The binder covers a patch of an archaeal DUF371 domain-containing protein made mostly of loops, with a few strand residues among them. The surface mixes acidic, basic and nonpolar side chains. The binder is a nanobody, and each chain is numbered sequentially, without an antibody numbering scheme. Every structure and binding effect described here is computed, not measured.

Target sequence: MEITIVGTGHKNINATHKTTLEITKEPYLTPTGDCIVGINIDKSMVDFSEEIREKIRSSDKIIVEIIVGDLKETIVGKGHKDLILNHPTDIVIRKSNFICPRTLIINADKSANDLNREIVERLKKGENLIFKIIIL

Starting nanobody: QVQLQESGGGLVQAGGSLRLSCAASGRTSGIRDMAWFRQTPGKEREFVAAIDLRGGITLYADSVKGRLTISRGNAKNTVSLQMNVLKPDDTAVYYCAAHDQRSDDGGDYWGQGTQVTVSS

Folding the sequences together gives this model.
Amino acid sequence: MEITIVGTGHKNINATHKTTLEITKEPYLTPTGDCIVGINIDKSMVDFSEEIREKIRSSDKIIVEIIVGDLKETIVGKGHKDLILNHPTDIVIRKSNFICPRTLIINADKSANDLNREIVERLKKGENLIFKIIIL
Amino acid sequence: QVQLQESGGGLVQAGGSLRLSCAASGRTSGIRDMAWFRQTPGKEREFVAAIDLRGGITLYADSVKGRLTISRGNAKNTVSLQMNVLKPDDTAVYYCAAHDQRSDDGGDYWGQGTQVTVSS
Repeated sequence: MEITIVGTGHKNINATHKTTLEITKEPYLTPTGDCIVGINIDKSMVDFSEEIREKIRSSDKIIVEIIVGDLKETIVGKGHKDLILNHPTDIVIRKSNFICPRTLIINADKSANDLNREIVERLKKGENLIFKIIIL
Repeated sequence: QVQLQESGGGLVQAGGSLRLSCAASGRTSGIRDMAWFRQTPGKEREFVAAIDLRGGITLYADSVKGRLTISRGNAKNTVSLQMNVLKPDDTAVYYCAAHDQRSDDGGDYWGQGTQVTVSS
């Protein structure tokens, strides 16, 4: 099962947050958003089917692929039974086990700070981002 | 650095109520989310409730829905947990947690915890 989300880069993407990575429907980004790697996303968790939400909540292994042009970053984490998965604008990947309304997955092996810097430089130039969620 | 201070814990009889409070101090400008977790001895910390401070969207564990309510406090970066119809199973140390979108220190902060004891 796979969900594909498309967003855009922005000149203020730093991708330096040590524990999270975020994408958002919002059309702007200030320099203080260290976790945000994509804006203007075409869908958020509010757009998930309940079947998708149930599979995420019960999955011990969820793969997220971040694709910019010919470059790809792979992130692995897991769901949790208490995730609501319906936030209207924001999607957050967390290395920790912190749960909030914006959380997609926890215990991820990478955060924004772990992204290939070439991916980050392309995002800073405004290139499109593909955010793929793969539930095995 | 962010420091979290919980207050309001204590001893209460089953069916009673308590209100916990958590205040964030220090470098708080990046805090976006706050949450409550709880822990009994020998078990992992368990999620209780969370709030997205920007829009006020809340999230609850199934075990506490309808009895516990998280809300923003009057002061900036303060949350409370109203705990009603308390059960002995609610006995735990309750921890406040916060997530900071600016990550000089790694982004997640935890309080020292406050004990809630519900007697039968």

Each step mutates the parent, meaning the best design so far, and is compared with it.

Is predicted binding lower or higher after D33Y and D108I?

Result: Much lower, so the starting design remains the parent. Binder D33, in CDR1, forms salt bridges with target R94 and R102 and lies against F98 and C100. Binder D108, in CDR3, hydrogen-bonds to target S96 and touches F98. The variant has no reliable pose, so its contacts cannot be read. Losing both carboxylates plausibly removes polar anchoring, but neither mutation can be blamed alone.

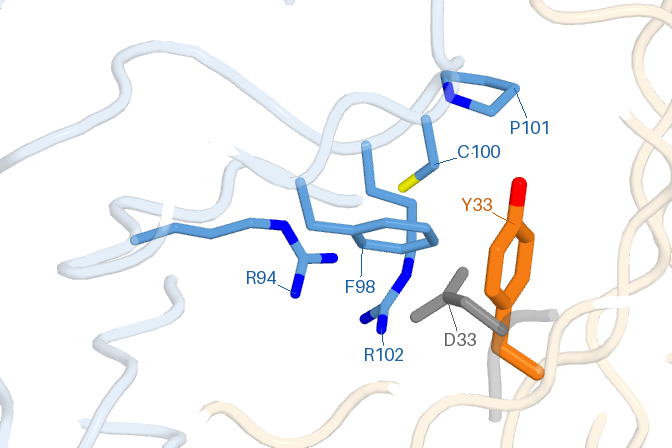
D33Y near target R94, F98, C100 and R102, with the old side chain gray, the new one orange and target residues blue. Each close-up shows one of several predicted models, with close polar atoms joined by dashes; only those that persist from model to model count as bonds in the text.

In the model, do D33N and I51P tighten or loosen the complex?

Result: They loosen it greatly and are dropped. Again, the binder cannot be placed with confidence. Asparagine keeps the size of binder D33 but lacks the charge that pairs with the target's arginines. Binder I51, in CDR2, only grazes target P101, yet a proline there could distort the backbone. Either change might be responsible.

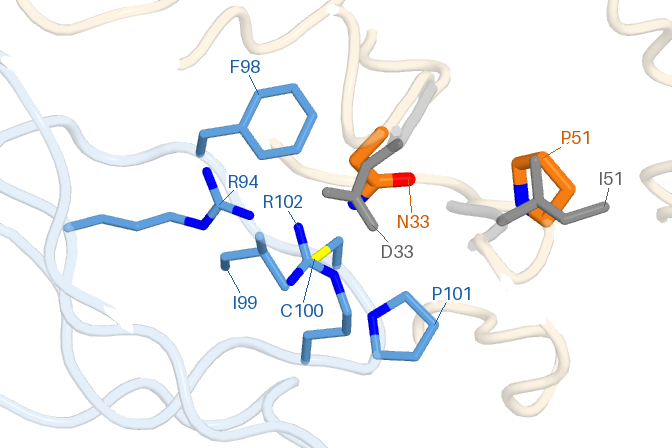
D33N and I51P laid onto the parent's pose, near target R94, F98, P101 and R102.

Would I57V and L59F make the binder better?

Result: Probably not; predicted binding is far worse, and the parent stays. In CDR2, binder I57 rests on target P88 and P101, and L59 on target I84, C100 and P101. The shorter valine keeps no stable contact, while the phenylalanine meets target H87 and P101. Binder D33 also loses its bridge to target R94. Reshaping this nonpolar pair seems to unseat the wider interface.

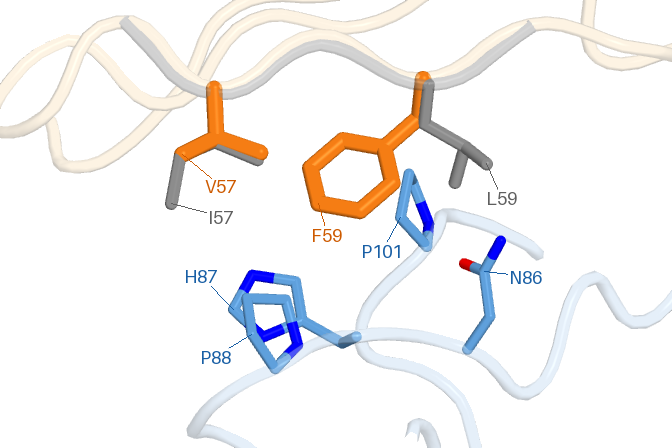
I57V and L59F near target H87, P88 and P101, with the parent laid onto the variant's pose.

True or false: D108E weakens predicted binding.

Result: False; it strengthens it, and this variant becomes the parent. Like the aspartate, binder E108 hydrogen-bonds to target S96 and lies against F98. Binder H99 meanwhile switches its hydrogen bond from target R94 to target R102. The longer side chain may reach its partners more comfortably, though such similar contacts do not settle the cause.

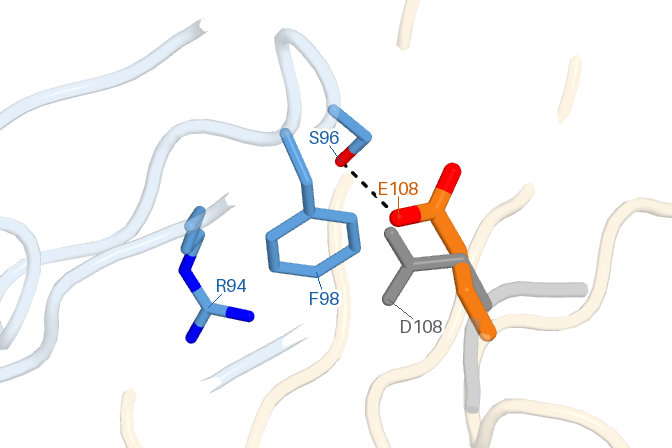
D108E beside target R94, S96 and F98.

What would you expect if R32Y and D52G were applied?

Result: Expect much weaker binding, so neither is kept. In CDR1, tyrosine preserves binder R32's packing against target R102 but gives up its salt bridge to target D90. In CDR2, glycine loses binder D52's hydrogen bond to target H87 and its packing on P101 and R102. Binder D33 and A35 also come away from target F98, suggesting that one or both polar contacts help position the binder.

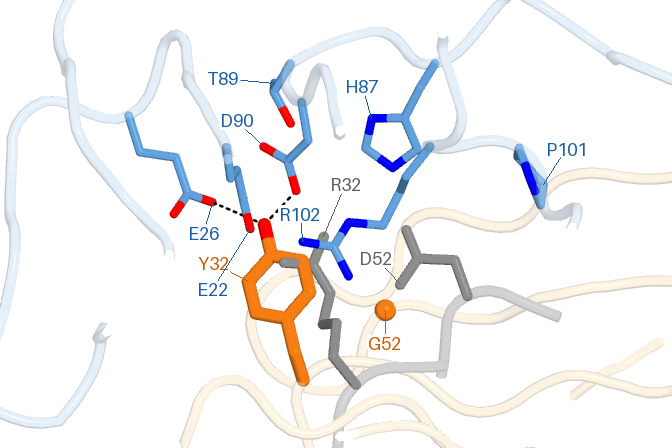
R32Y and D52G near target H87, D90, P101 and R102.

Is predicted binding lower or higher after R54Q and R102H?

Result: Neither; it is essentially the same, and the parent stands. Binder position 54, in CDR2, trades salt bridges with target E26 and D90 for a hydrogen bond to E26. Binder position 102, in CDR3, still touches target T32 and, as histidine, adds hydrogen bonds to it. A loss and a gain may cancel, or both may be minor.

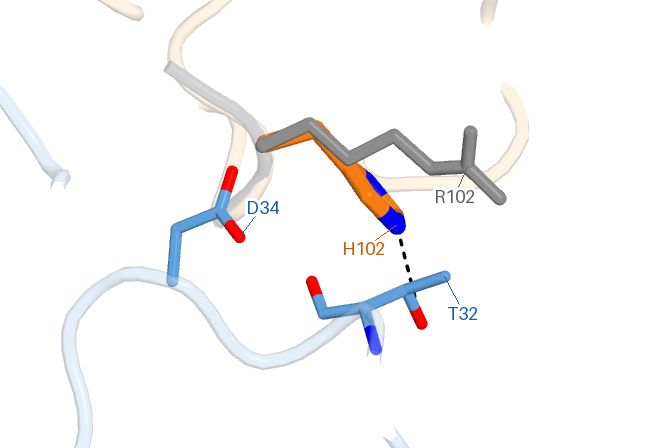
R102H in the binder, beside target T32 and D34.

In the model, does S103N tighten or loosen the complex?

Result: Neither, and it is not retained. Binder S103, in CDR3, hydrogen-bonds to the backbone of target T16 and K18, and through its own backbone to target D34. Asparagine keeps these bonds and extends the packing from target H17 to T16, K18 and D34. Either small polar residue appears to serve.

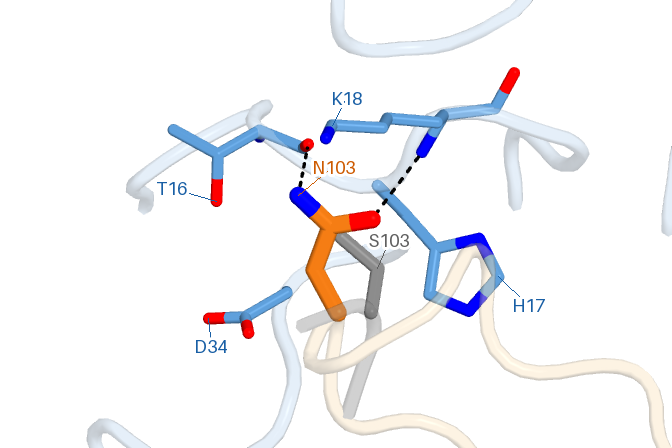
S103N among target T16, H17, K18 and D34.

Would D100S and Q101R make the binder better?

Result: Probably, yes; predicted binding improves, and both CDR3 mutations enter the parent. Binder position 100 keeps its backbone hydrogen bond to target H17. Binder Q101 hydrogen-bonds to target E22, whereas R101 forms salt bridges with E22, E26 and D90 and adds packing on I36. A long, positive side chain suits this acidic cluster, even with target R102 nearby. That is a plausible explanation, although removing the aspartate's charge could also help.

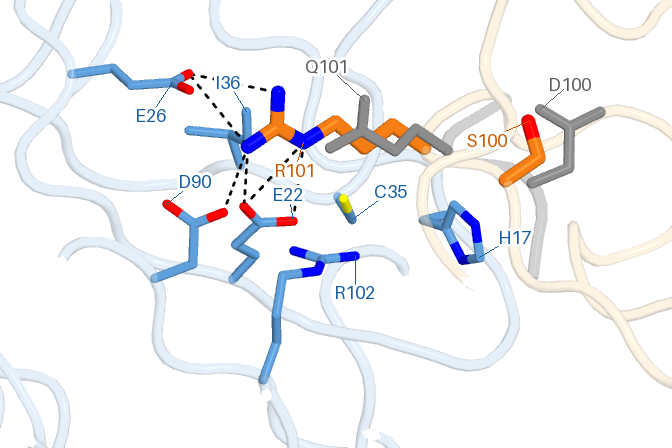
D100S and Q101R near target H17, E22, E26, I36 and D90.

True or false: S29D and G55S weaken predicted binding.

Result: False; it barely shifts, and the parent is unchanged. Binder position 29, in CDR1, has no lasting target contact as either residue. Serine at binder position 55, in CDR2, just brushes target H87, where glycine makes no steady contact. Both seem too peripheral to matter much.

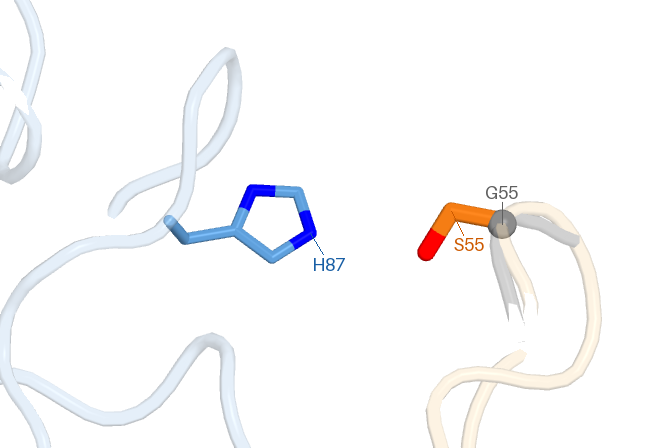
G55S near target H87.

What would you expect if G106Y were applied?

Result: Expect weaker binding, so glycine stays. This CDR3 position keeps its backbone hydrogen bond to target T19, but the ring finds no new partner. Binder S103 loses contacts with target D34, and binder F37 with target F98. The loop may need glycine's small size or flexibility.

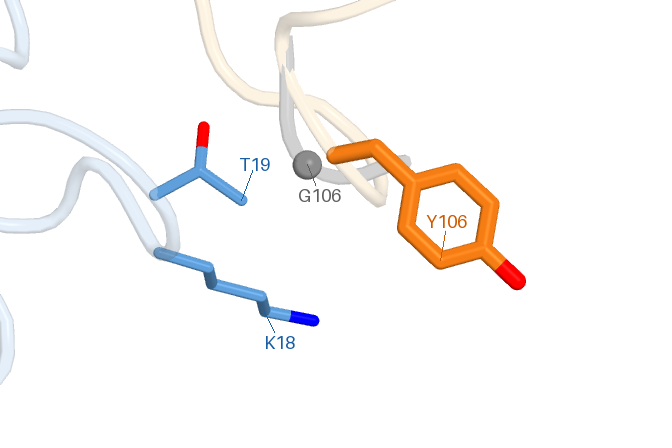
G106Y beside target K18 and T19.

Is predicted binding lower or higher after R101Q and E108D?

Result: Lower, and the parent keeps R101 and E108. Both mutations restore starting residues. Binder Q101 has a hydrogen bond to target E22 in place of the salt bridges to the acidic cluster. Binder D108 still bonds to target S96 but no longer lies against F98. This supports the longer side chains as a pair, without separating their contributions.

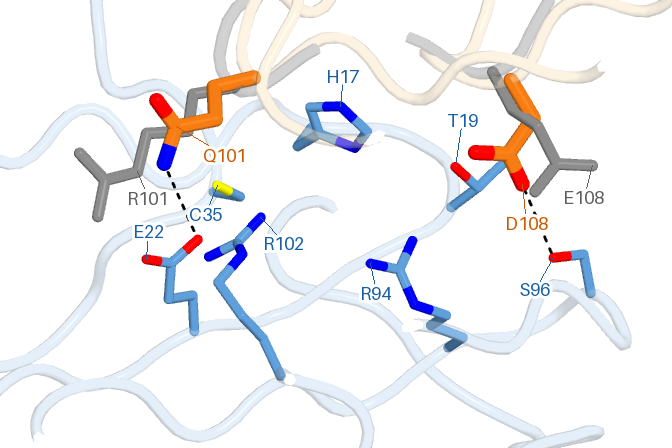
R101Q and E108D near target E22, C35, R94 and S96.

In the model, do A35R and D52T tighten or loosen the complex?

Result: They loosen it greatly and are discarded. Binder A35, in CDR1, sits against target F98, whereas arginine loses that contact and brings positive charge near target R102. Threonine loses binder D52's contacts with target H87 and P101. The binder shifts, pulling its D33 off target R94, F98 and C100. Crowding, repulsion and the missing hydrogen bond could all contribute.

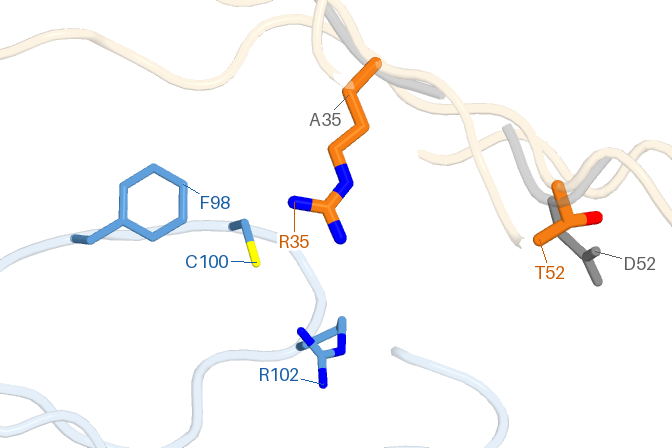
A35R and D52T near target F98, C100 and R102, with the parent laid onto the variant's pose.

Would I51T make the binder better?

Result: Probably not; predicted binding looks unchanged, and isoleucine stays. Either residue at this CDR2 position only skims target P101, which may explain why a more polar side chain makes little difference.

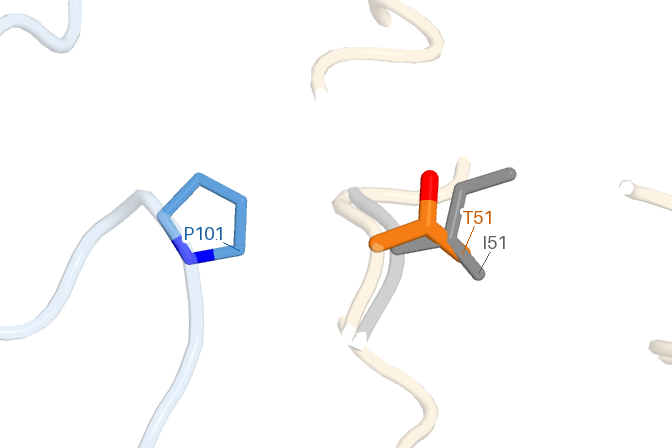
I51T near target P101.

True or false: S29D on its own weakens predicted binding.

Result: False; it hardly moves, and the parent is retained. The binder's serine has no stable contact, and aspartate only brushes target T32. As in the earlier pairing with G55S, the added charge finds no evident partner.

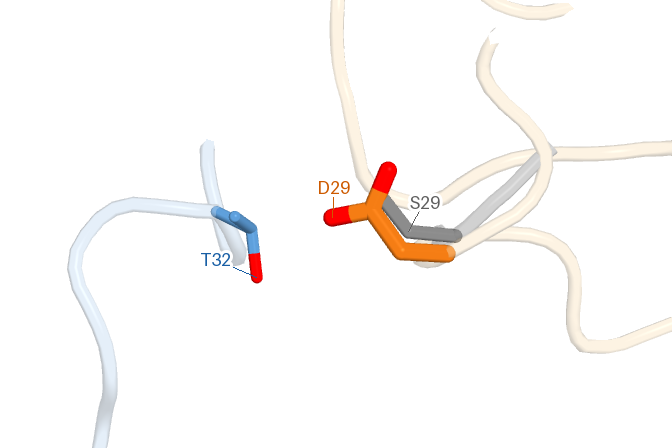
S29D near target T32.

What would you expect if H99S were applied?

Result: Expect stronger binding, and the variant becomes the parent. Binder H99, in CDR3, hydrogen-bonds to target T20 and R102 and lies against R94 and F98. Serine keeps the F98 contact and hydrogen-bonds to target R94 instead. Binder S103 also exchanges a bond to target D34 for one to the K18 backbone. A small hydroxyl may fit beside the target's arginines more easily than a ring.

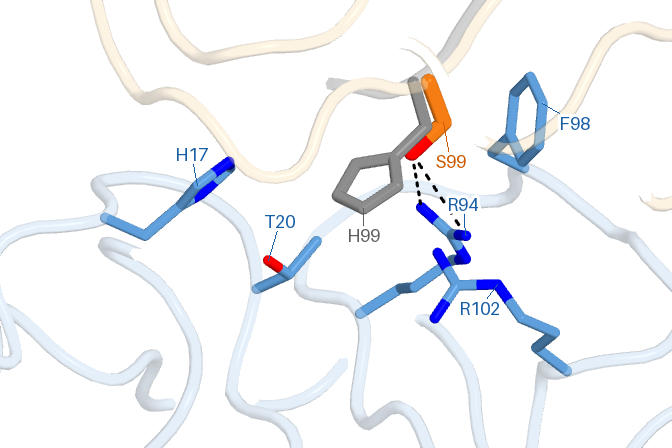
H99S among target T20, R94, F98 and R102.

Is predicted binding lower or higher after D33L and R54L?

Result: Much lower, so both are rejected. Leucine at binder position 33 touches target R102 but loses the salt bridges and the packing on target F98 and C100. Leucine at binder position 54 scarcely reaches target E26, the arginine's salt-bridge partner. Since position 54 lost its charge in an earlier, neutral step, D33L is the likelier cause, though it is not isolated.

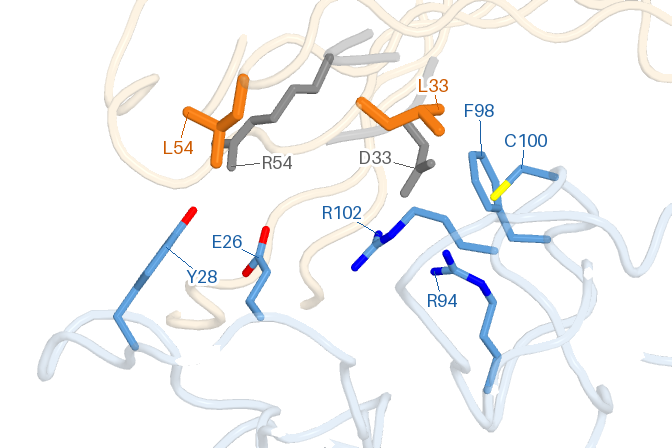
D33L and R54L near target E26, R94, F98 and R102.

The best design carries H99S, D100S, Q101R and D108E, all in CDR3. It is predicted to bind far better than the starting nanobody, with a confidently modelled interface.

Final sequence: QVQLQESGGGLVQAGGSLRLSCAASGRTSGIRDMAWFRQTPGKEREFVAAIDLRGGITLYADSVKGRLTISRGNAKNTVSLQMNVLKPDDTAVYYCAASSRRSDDGGEYWGQGTQVTVSS

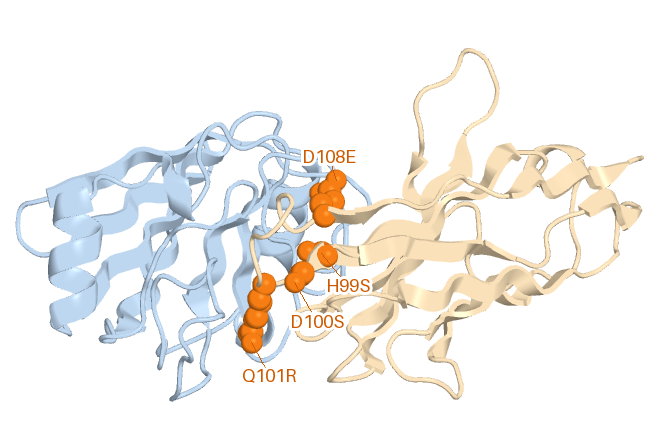
The whole final complex, with the target pale blue, the binder pale orange and side chains that differ from the start as orange spheres.

What does this target want from a binder? The predictions favor complementary charges around a snug nonpolar contact. On the binder, that means aspartate at 33 for target R94 and R102, and arginines at 32 and 101 for the acidic cluster around target E26 and D90. It also means aspartate at 52 for target H87, alanine at 35 against target F98, and I57 and L59 over target P101. These preferences come from paired mutations, so each individual contribution is inferred.

Single mutations support serine at binder position 99, glutamate at 108 and glycine at 106. Binder positions 29, 51, 55 and 103 accept the modest changes tried, with no predicted gain. The predictions argue against neutralizing binder D33 or D52, adding bulk at 35 or 106, and reshaping the I57 and L59 pair.